Substitutions in a minibinder against an Amphritea SCP2 domain

A single phenylalanine, set among methionines in a short helix, is the only aromatic residue at this site on the SCP2 sterol-binding domain-containing protein of Amphritea sp. Around it lie further helical surface, short stretches of strand and several loops.

Target sequence: MSDTQAMFEEMVGRFSSSAANGLDAVFQYKLDEGDAYFAAISEGDCTLGKGEHDDPSVVLLMDNQTFSEVLSGEANGMQAFMSGKIRAEGDIMLATRLETLFPVG

The starting binder was a helical protein of 89 residues: MSKLFEELLELDSESLKKAVNNLIEYIHDVIRKHGEDDEELEEILSEAEEIKEKLVSSEGLSSSELDELEDRYQDTFMKFFREVRRRQQ

In silico complex, binder last:
Amino acid sequence: MSDTQAMFEEMVGRFSSSAANGLDAVFQYKLDEGDAYFAAISEGDCTLGKGEHDDPSVVLLMDNQTFSEVLSGEANGMQAFMSGKIRAEGDIMLATRLETLFPVG
Amino acid sequence: MSKLFEELLELDSESLKKAVNNLIEYIHDVIRKHGEDDEELEEILSEAEEIKEKLVSSEGLSSSELDELEDRYQDTFMKFFREVRRRQQ
């Protein structure tokens, strides 16, 4: 299991079913190095997938260090977004929900 | 002092131009995708475009001027974020 996969498993393990409130969406992550991963939210559950989903709701782009630092709380996710370290493509309104769907630990 | 200082973006001029361009793009996408006549988002867009204009048209911004534009960018971004969040209710 790669360090990257372990980090995505930790992120999904933080999933807040109550924050999802009926959301059906796919959050595609693309890091600069390694495999892509996606978090699929449906029926109050969140499932981690490896690779690229056929129809993601939003695509999040960042380098591996940014992902690691935001996941650990070393970097603020909103500041990373404001500074351009995280970019979003697709449904930007969904991207604003990430902090409530996957809280920092 | 260190807590306040750590919360600042501290972007140089080139990075701030890129950040402002990204924000403008995000605002356009939200307006287009949701297809609403949206005076609030249009006002926020106008604010972001004014910041961009000052960054692009100015010959050598002072450190103080750059700090002011960064503060305005942060405020504008937070206005956008709050409006997007409010519309999700």
């Amino acid at each position: 299991m790669s360090d990257t996969q372990a980090m995505f498993e930790e992120m999904v393990g933080r999933f807040s079913s109550s924050a999802a409130n009926g959301l059906d969406a796919v959050f595609q992550y693309k890091l600069d190095e390694g495999d892509a991963y996606f978090a699929a939210i449906s029926e109050g559950d969140c499932t981690l997938g490896k690779g690229e989903h056929d129809d993601p709701s939003v695509v999040l782009l960042m380098d591996n260090q940014t992902f690691s630092e935001v996941l650990s709380g070393e970097a603020n996710g909103m500041q990373a977004f404001m500074s351009g370290k995280i970019r979003a493509e697709g449904d930007i309104m969904l991207a604003t929900r990430l902090e409530t769907l996957f809280p920092v630990g | 002092m260190s807590k306040l200082f750590e919360e600042l973006l501290e972007l140089d001029s080139e990075s701030l131009k890129k950040a402002v361009n990204n924000l403008i793009e995000y605002i356009h996408d939200v307006i287009r995708k949701h297809g609403e006549d949206d005076e609030e988002l249009e006002e926020i867009l106008s604010e972001a475009e004014e910041i961009k204009e000052k960054l692009v048209s100015s010959e050598g911004l002072s450190s103080s001027e750059l700090d002011e534009l960064e503060d305005r960018y942060q405020d504008t971004f937070m206005k956008f974020f709050r409006e997007v969040r409010r519309r999700q209710q």

All structures and changes in binding described here came from computation, and none was observed in an experiment. A script chose the substitutions, which were always in the binder. Each design was built on and compared with the best one so far, called the template.

1. F81W was predicted to bind much better. In the binder's fourth helix, Phe81 had rested against the target's Met78 and Thr96. Tryptophan kept both contacts and also reached the target's own Phe81, so the larger ring probably filled this mostly nonpolar patch more completely. This design became the template.

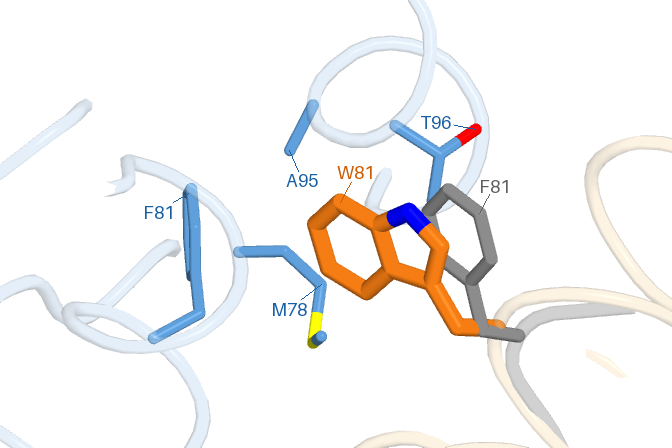
F81W beside target Met78, Phe81, Ala95 and Thr96, with the old side chain in gray, the new one in orange and target residues in blue. These views use one predicted model apiece and draw its polar contacts as dashes; the description keeps to bonds found in a majority of the models.

2. L4M+A19H+F77V gave a large predicted loss, and the binder could no longer be placed reliably. Its Leu4, in the first helix, had made no lasting contact, and its Ala19, in the second, had only grazed target Met82. Binder Phe77, in the fourth helix, had lain against target Met78, Phe81 and Met82. Shrinking that ring to valine was the likeliest cause, though it was not tested alone.

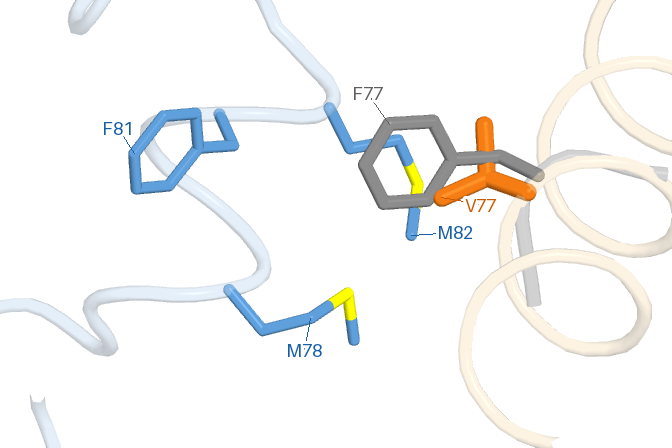
F77V with target Met78, Phe81 and Met82, the variant overlaid on the earlier design's pose.

3. M1S left predicted binding essentially unchanged. Neither methionine nor serine at the binder's N-terminus stayed in contact with the target, and the template was kept.

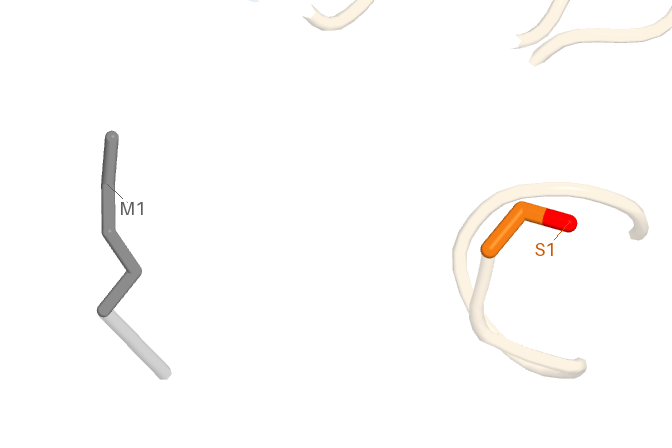
M1S, with the old binder overlaid on the new pose and no target residue near enough to draw.

4. With D29N+H34V+Q88N, the modelled interaction got stronger. In the binder's second helix, Asp29 had simply leaned on target Ile92, whereas asparagine also formed hydrogen bonds to the backbone of target Gly90 and Ile92. An amide can donate to backbone carbonyls, which a carboxylate cannot. Binder Val34 touched target Met93 as histidine had. Asn88, in the fourth helix, preserved glutamine's hydrogen bonds to target Thr96 and the Met93 backbone, and its packing against Met93 and Arg97. The new bonds offered a plausible explanation, but the three substitutions were not separated, and all were carried forward.

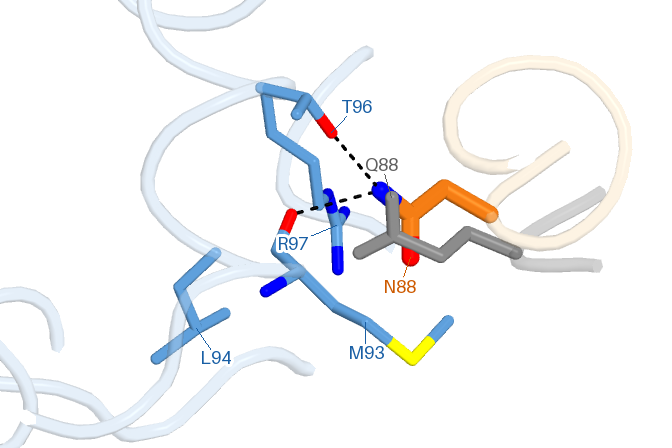
Q88N among target Met93, Leu94, Thr96 and Arg97.

5. Q74N+F77L+V84D was predicted to bind much worse, and no dependable model of the complex emerged. All three positions lay in the binder's fourth helix. Gln74 had touched target Met82, Phe77 had covered target Met78, Phe81 and Met82, and Val84 had sat against target Met93 and Thr96. Removing the ring could have left a gap, and aspartate would be costly to bury beside a methionine. Either could have contributed.

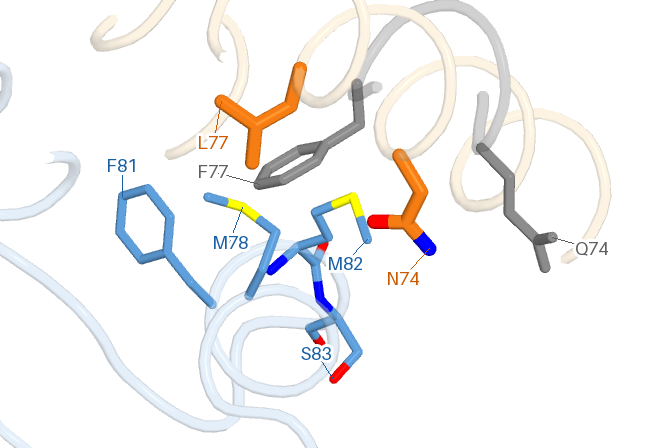
F77L and Q74N near target Met78, Phe81, Met82 and Ser83.

6. F5L made no appreciable difference to predicted binding. Phe5, in the binder's first helix, had contacted target Gln79 and Met82, while leucine only brushed Gln79. That packing was apparently dispensable, and the template stayed as it was.

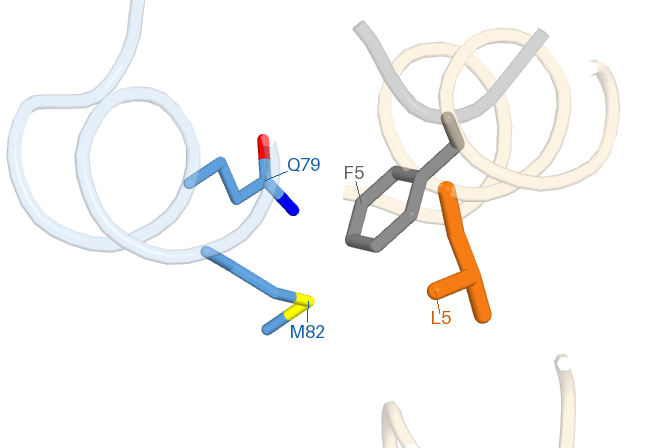
F5L next to target Gln79 and Met82.

7. For K33H, the modelled interaction was about as strong as before. Histidine, in the binder's second helix, still touched target Asp91 but lacked lysine's salt bridge to it. Binder Phe80 also lost contact with target Ile92. Neither seemed to matter much here, and Lys33 was retained.

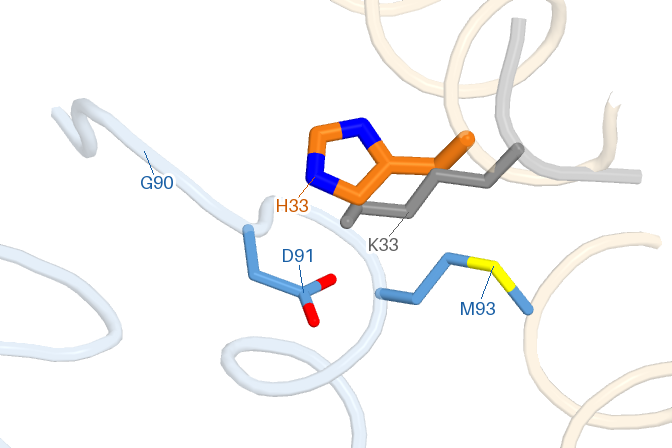
K33H with target Gly90, Asp91 and Met93.

8. R85E brought neither a predicted gain nor a loss. It replaced a salt bridge between the binder's fourth helix and target Glu99 with two neighbouring negative charges. Water may have screened the pair, since even this reversal had little effect. The template kept arginine.

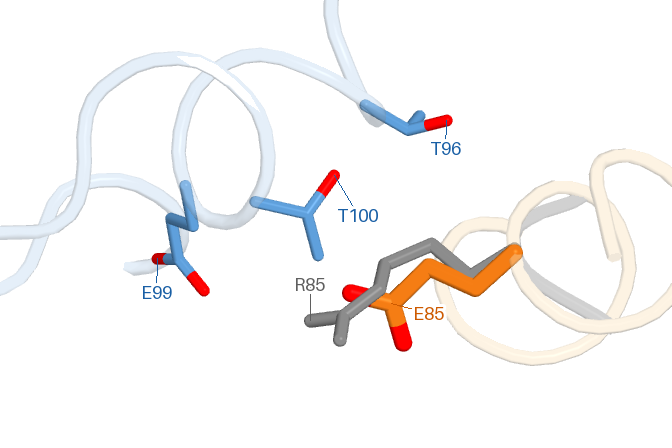
R85E alongside target Thr96, Glu99 and Thr100.

9. L4V was predicted to bind about as well as the template and was not adopted. In these models, neither side chain at binder position 4 made lasting contact with the target.

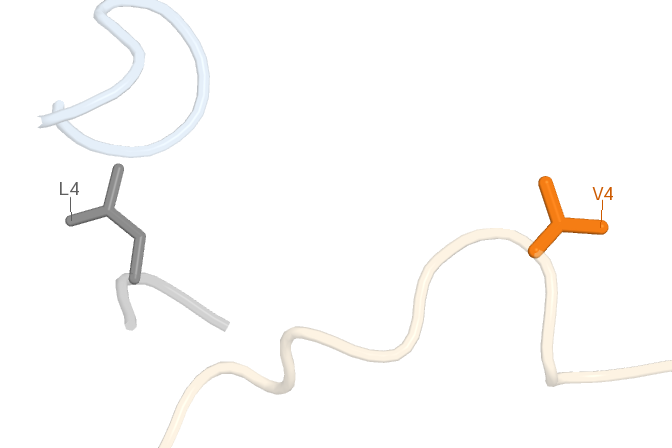
L4V, with the old binder overlaid on the new pose and no target residue within drawing range.

10. W81F weakened the modelled interaction. The smaller ring still met target Met78 and Thr96 but no longer reached target Phe81. This reversed design 1 on a newer template and supported the inference that tryptophan's reach mattered, so Trp81 stayed.

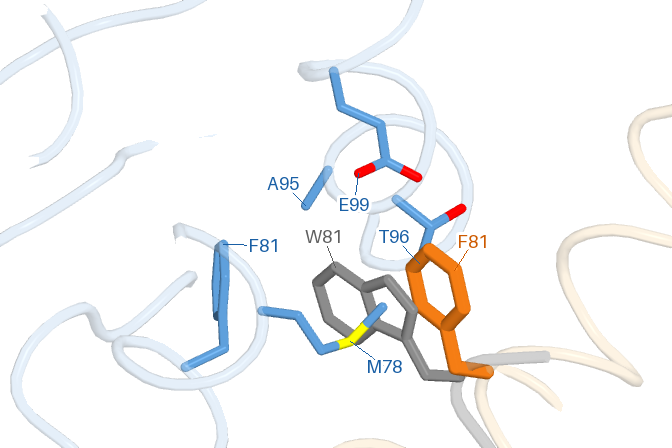
W81F with target Met78, Phe81, Ala95, Thr96 and Glu99.

11. L4E+Q74M+W81Y came out level with the template in predicted binding. Binder Glu4 stayed clear of the target, and Met74 touched target Met82 as glutamine had. Tyr81 retained target Met78 and Thr96 and lost target Phe81, but formed a hydrogen bond to target Glu99, whose salt bridge with binder Arg85 disappeared. Binder Leu9 gained contact with target Gln79, and binder Met78 with target Met82. The hydroxyl or the added packing may have made up for the smaller ring. None of the substitutions was kept.

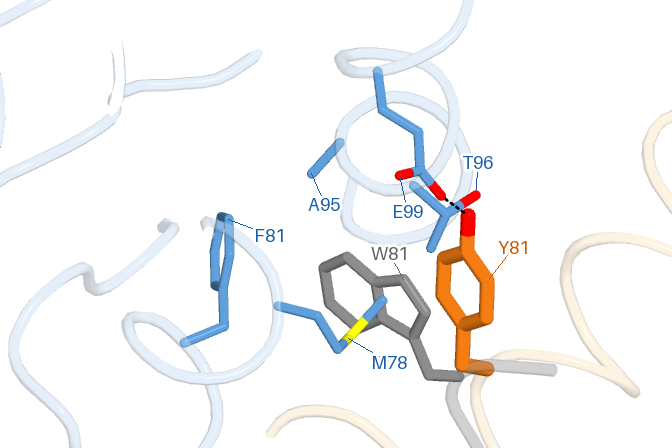
W81Y with target Met78, Phe81, Ala95, Thr96 and Glu99.

12. A19T+N22R+V84T produced a predicted gain. In the binder's second helix, Thr19 grazed target Ser83 as well as Met82. Asn22 had scarcely touched target Arg87, whereas Arg22 packed against it despite their shared positive charge. Arginines can stack their flat guanidinium groups, which might have offset the repulsion. Binder Thr84, similar in shape to valine, kept the contacts with target Met93 and Thr96. These small shifts did not clearly explain the gain, and the three substitutions entered the template together.

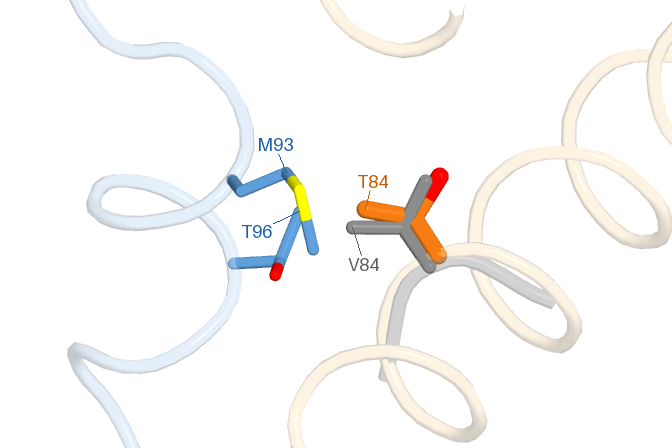
V84T beside target Met93 and Thr96.

13. N29K+W81F+T84Q was predicted to bind far worse. Binder Lys29 lost steady contact with the target, including asparagine's bonds to the Gly90 and Ile92 backbone. The ring at position 81 again fell short of target Phe81, and Gln84 kept target Thr96 but lost Met93. Binder Val30 also came away from target Met93, and binder Arg85 stopped packing against target Glu99, although binder Thr19 settled onto target Ser83. W81F alone had given a smaller predicted loss on the previous template, suggesting that the other substitutions added to it.

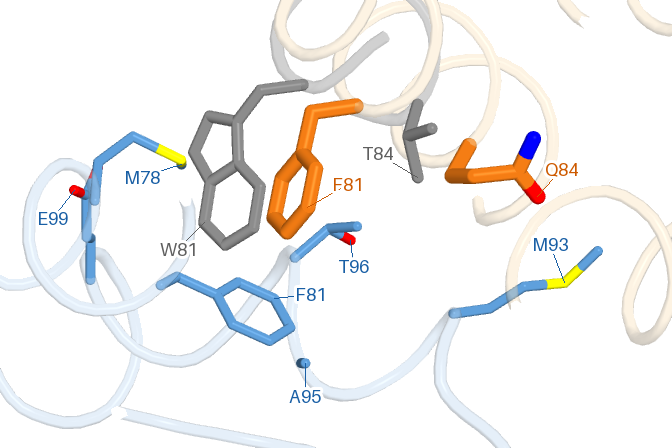
W81F and T84Q with target Met78, Phe81, Met93, Ala95, Thr96 and Glu99.

14. F5I had no clear effect on the modelled interaction. Isoleucine gave up binder Phe5's contact with target Gln79, again suggesting that this ring contributed little. The template was unchanged.

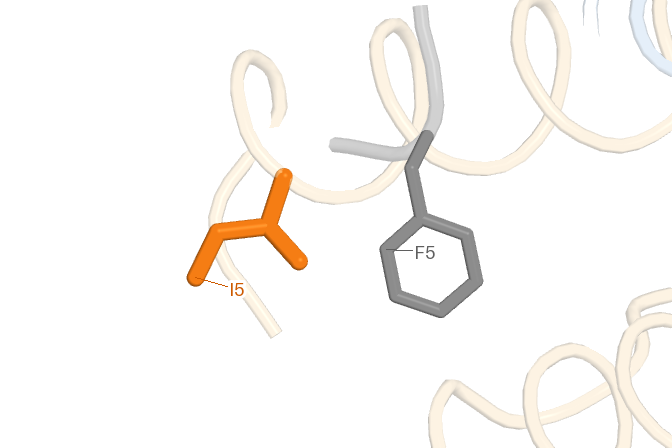
F5I, with the old binder overlaid on the new pose and no target residue close enough to show.

15. L4W+R22N+W81I led to a predicted loss. In this template, binder Leu4 lay against target Ala75, Ala80 and Lys85, while tryptophan touched Asn76 instead. Binder Asn22 formed a hydrogen bond to target Arg87, but Ile81 reached only target Met78, giving up Phe81 and Thr96. Binder Phe77 and Met78 both lost target Met78, and binder Asn29 lost its bond to the target's Ile92 backbone. New packing by binder Leu9 on target Met82 and Ser83, and by binder Thr19 on Ser83, evidently did not compensate. Losing the large ring was a plausible cause, though not an isolated one.

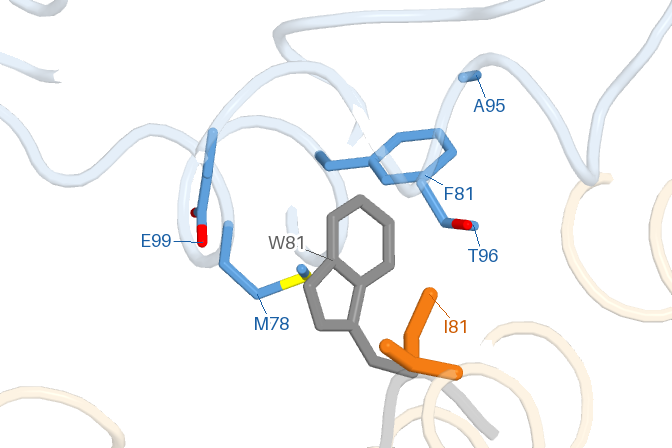
W81I with target Met78, Phe81, Ala95, Thr96 and Glu99.

16. S58K was neutral for predicted binding and was not retained. Position 58 lay in a binder loop, where neither serine nor lysine engaged the target.

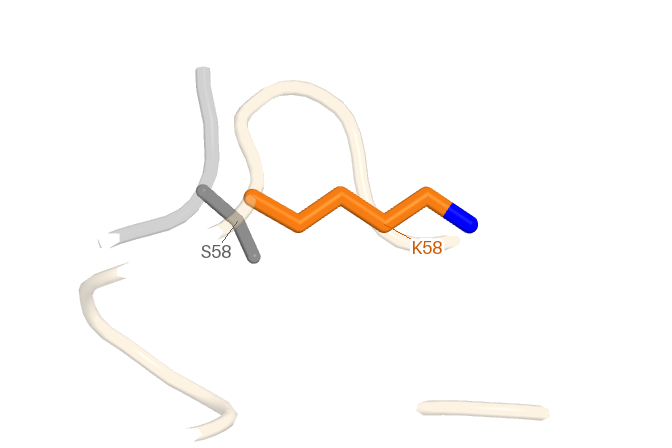
S58K, with no target residue near enough to draw.

The best design overall was design 12, which carried A19T+N22R+D29N+H34V+F81W+V84T+Q88N. It was predicted to bind far better than the starting protein, with a confidently modelled interface.

Final sequence: MSKLFEELLELDSESLKKTVNRLIEYIHNVIRKVGEDDEELEEILSEAEEIKEKLVSSEGLSSSELDELEDRYQDTFMKFWRETRRRNQ

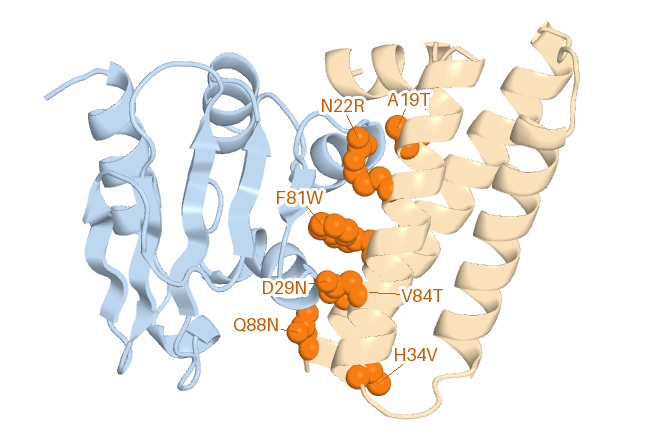
The whole final complex, with the target in pale blue, the binder in pale orange and side chains that differ from the start as orange spheres.

For this target, the predictions favored large aromatic side chains over its Met78, Phe81 and Met82. Tryptophan at binder position 81 had the clearest support, with tyrosine tolerated in one combination. Phenylalanine at 77 also seemed worth keeping, since both designs that replaced it, along with other residues, gave large predicted losses. Binder Tyr26 and Tyr73 combined packing with hydrogen bonds to the target backbone, but were never varied.

Along the target's stretch from Gly90 to Arg97, the favored designs had asparagine at binder position 29, an amide at 88, and a compact valine or threonine at 84. The combinations to avoid included those with phenylalanine or isoleucine at binder position 81, a smaller aliphatic residue at 77, lysine at 29, or aspartate or glutamine at 84, although only phenylalanine at 81 was tested alone. The salt bridges to target Asp91 and Glu99, and the substitutions tried at binder positions 1, 5 and 58, mattered little to predicted binding.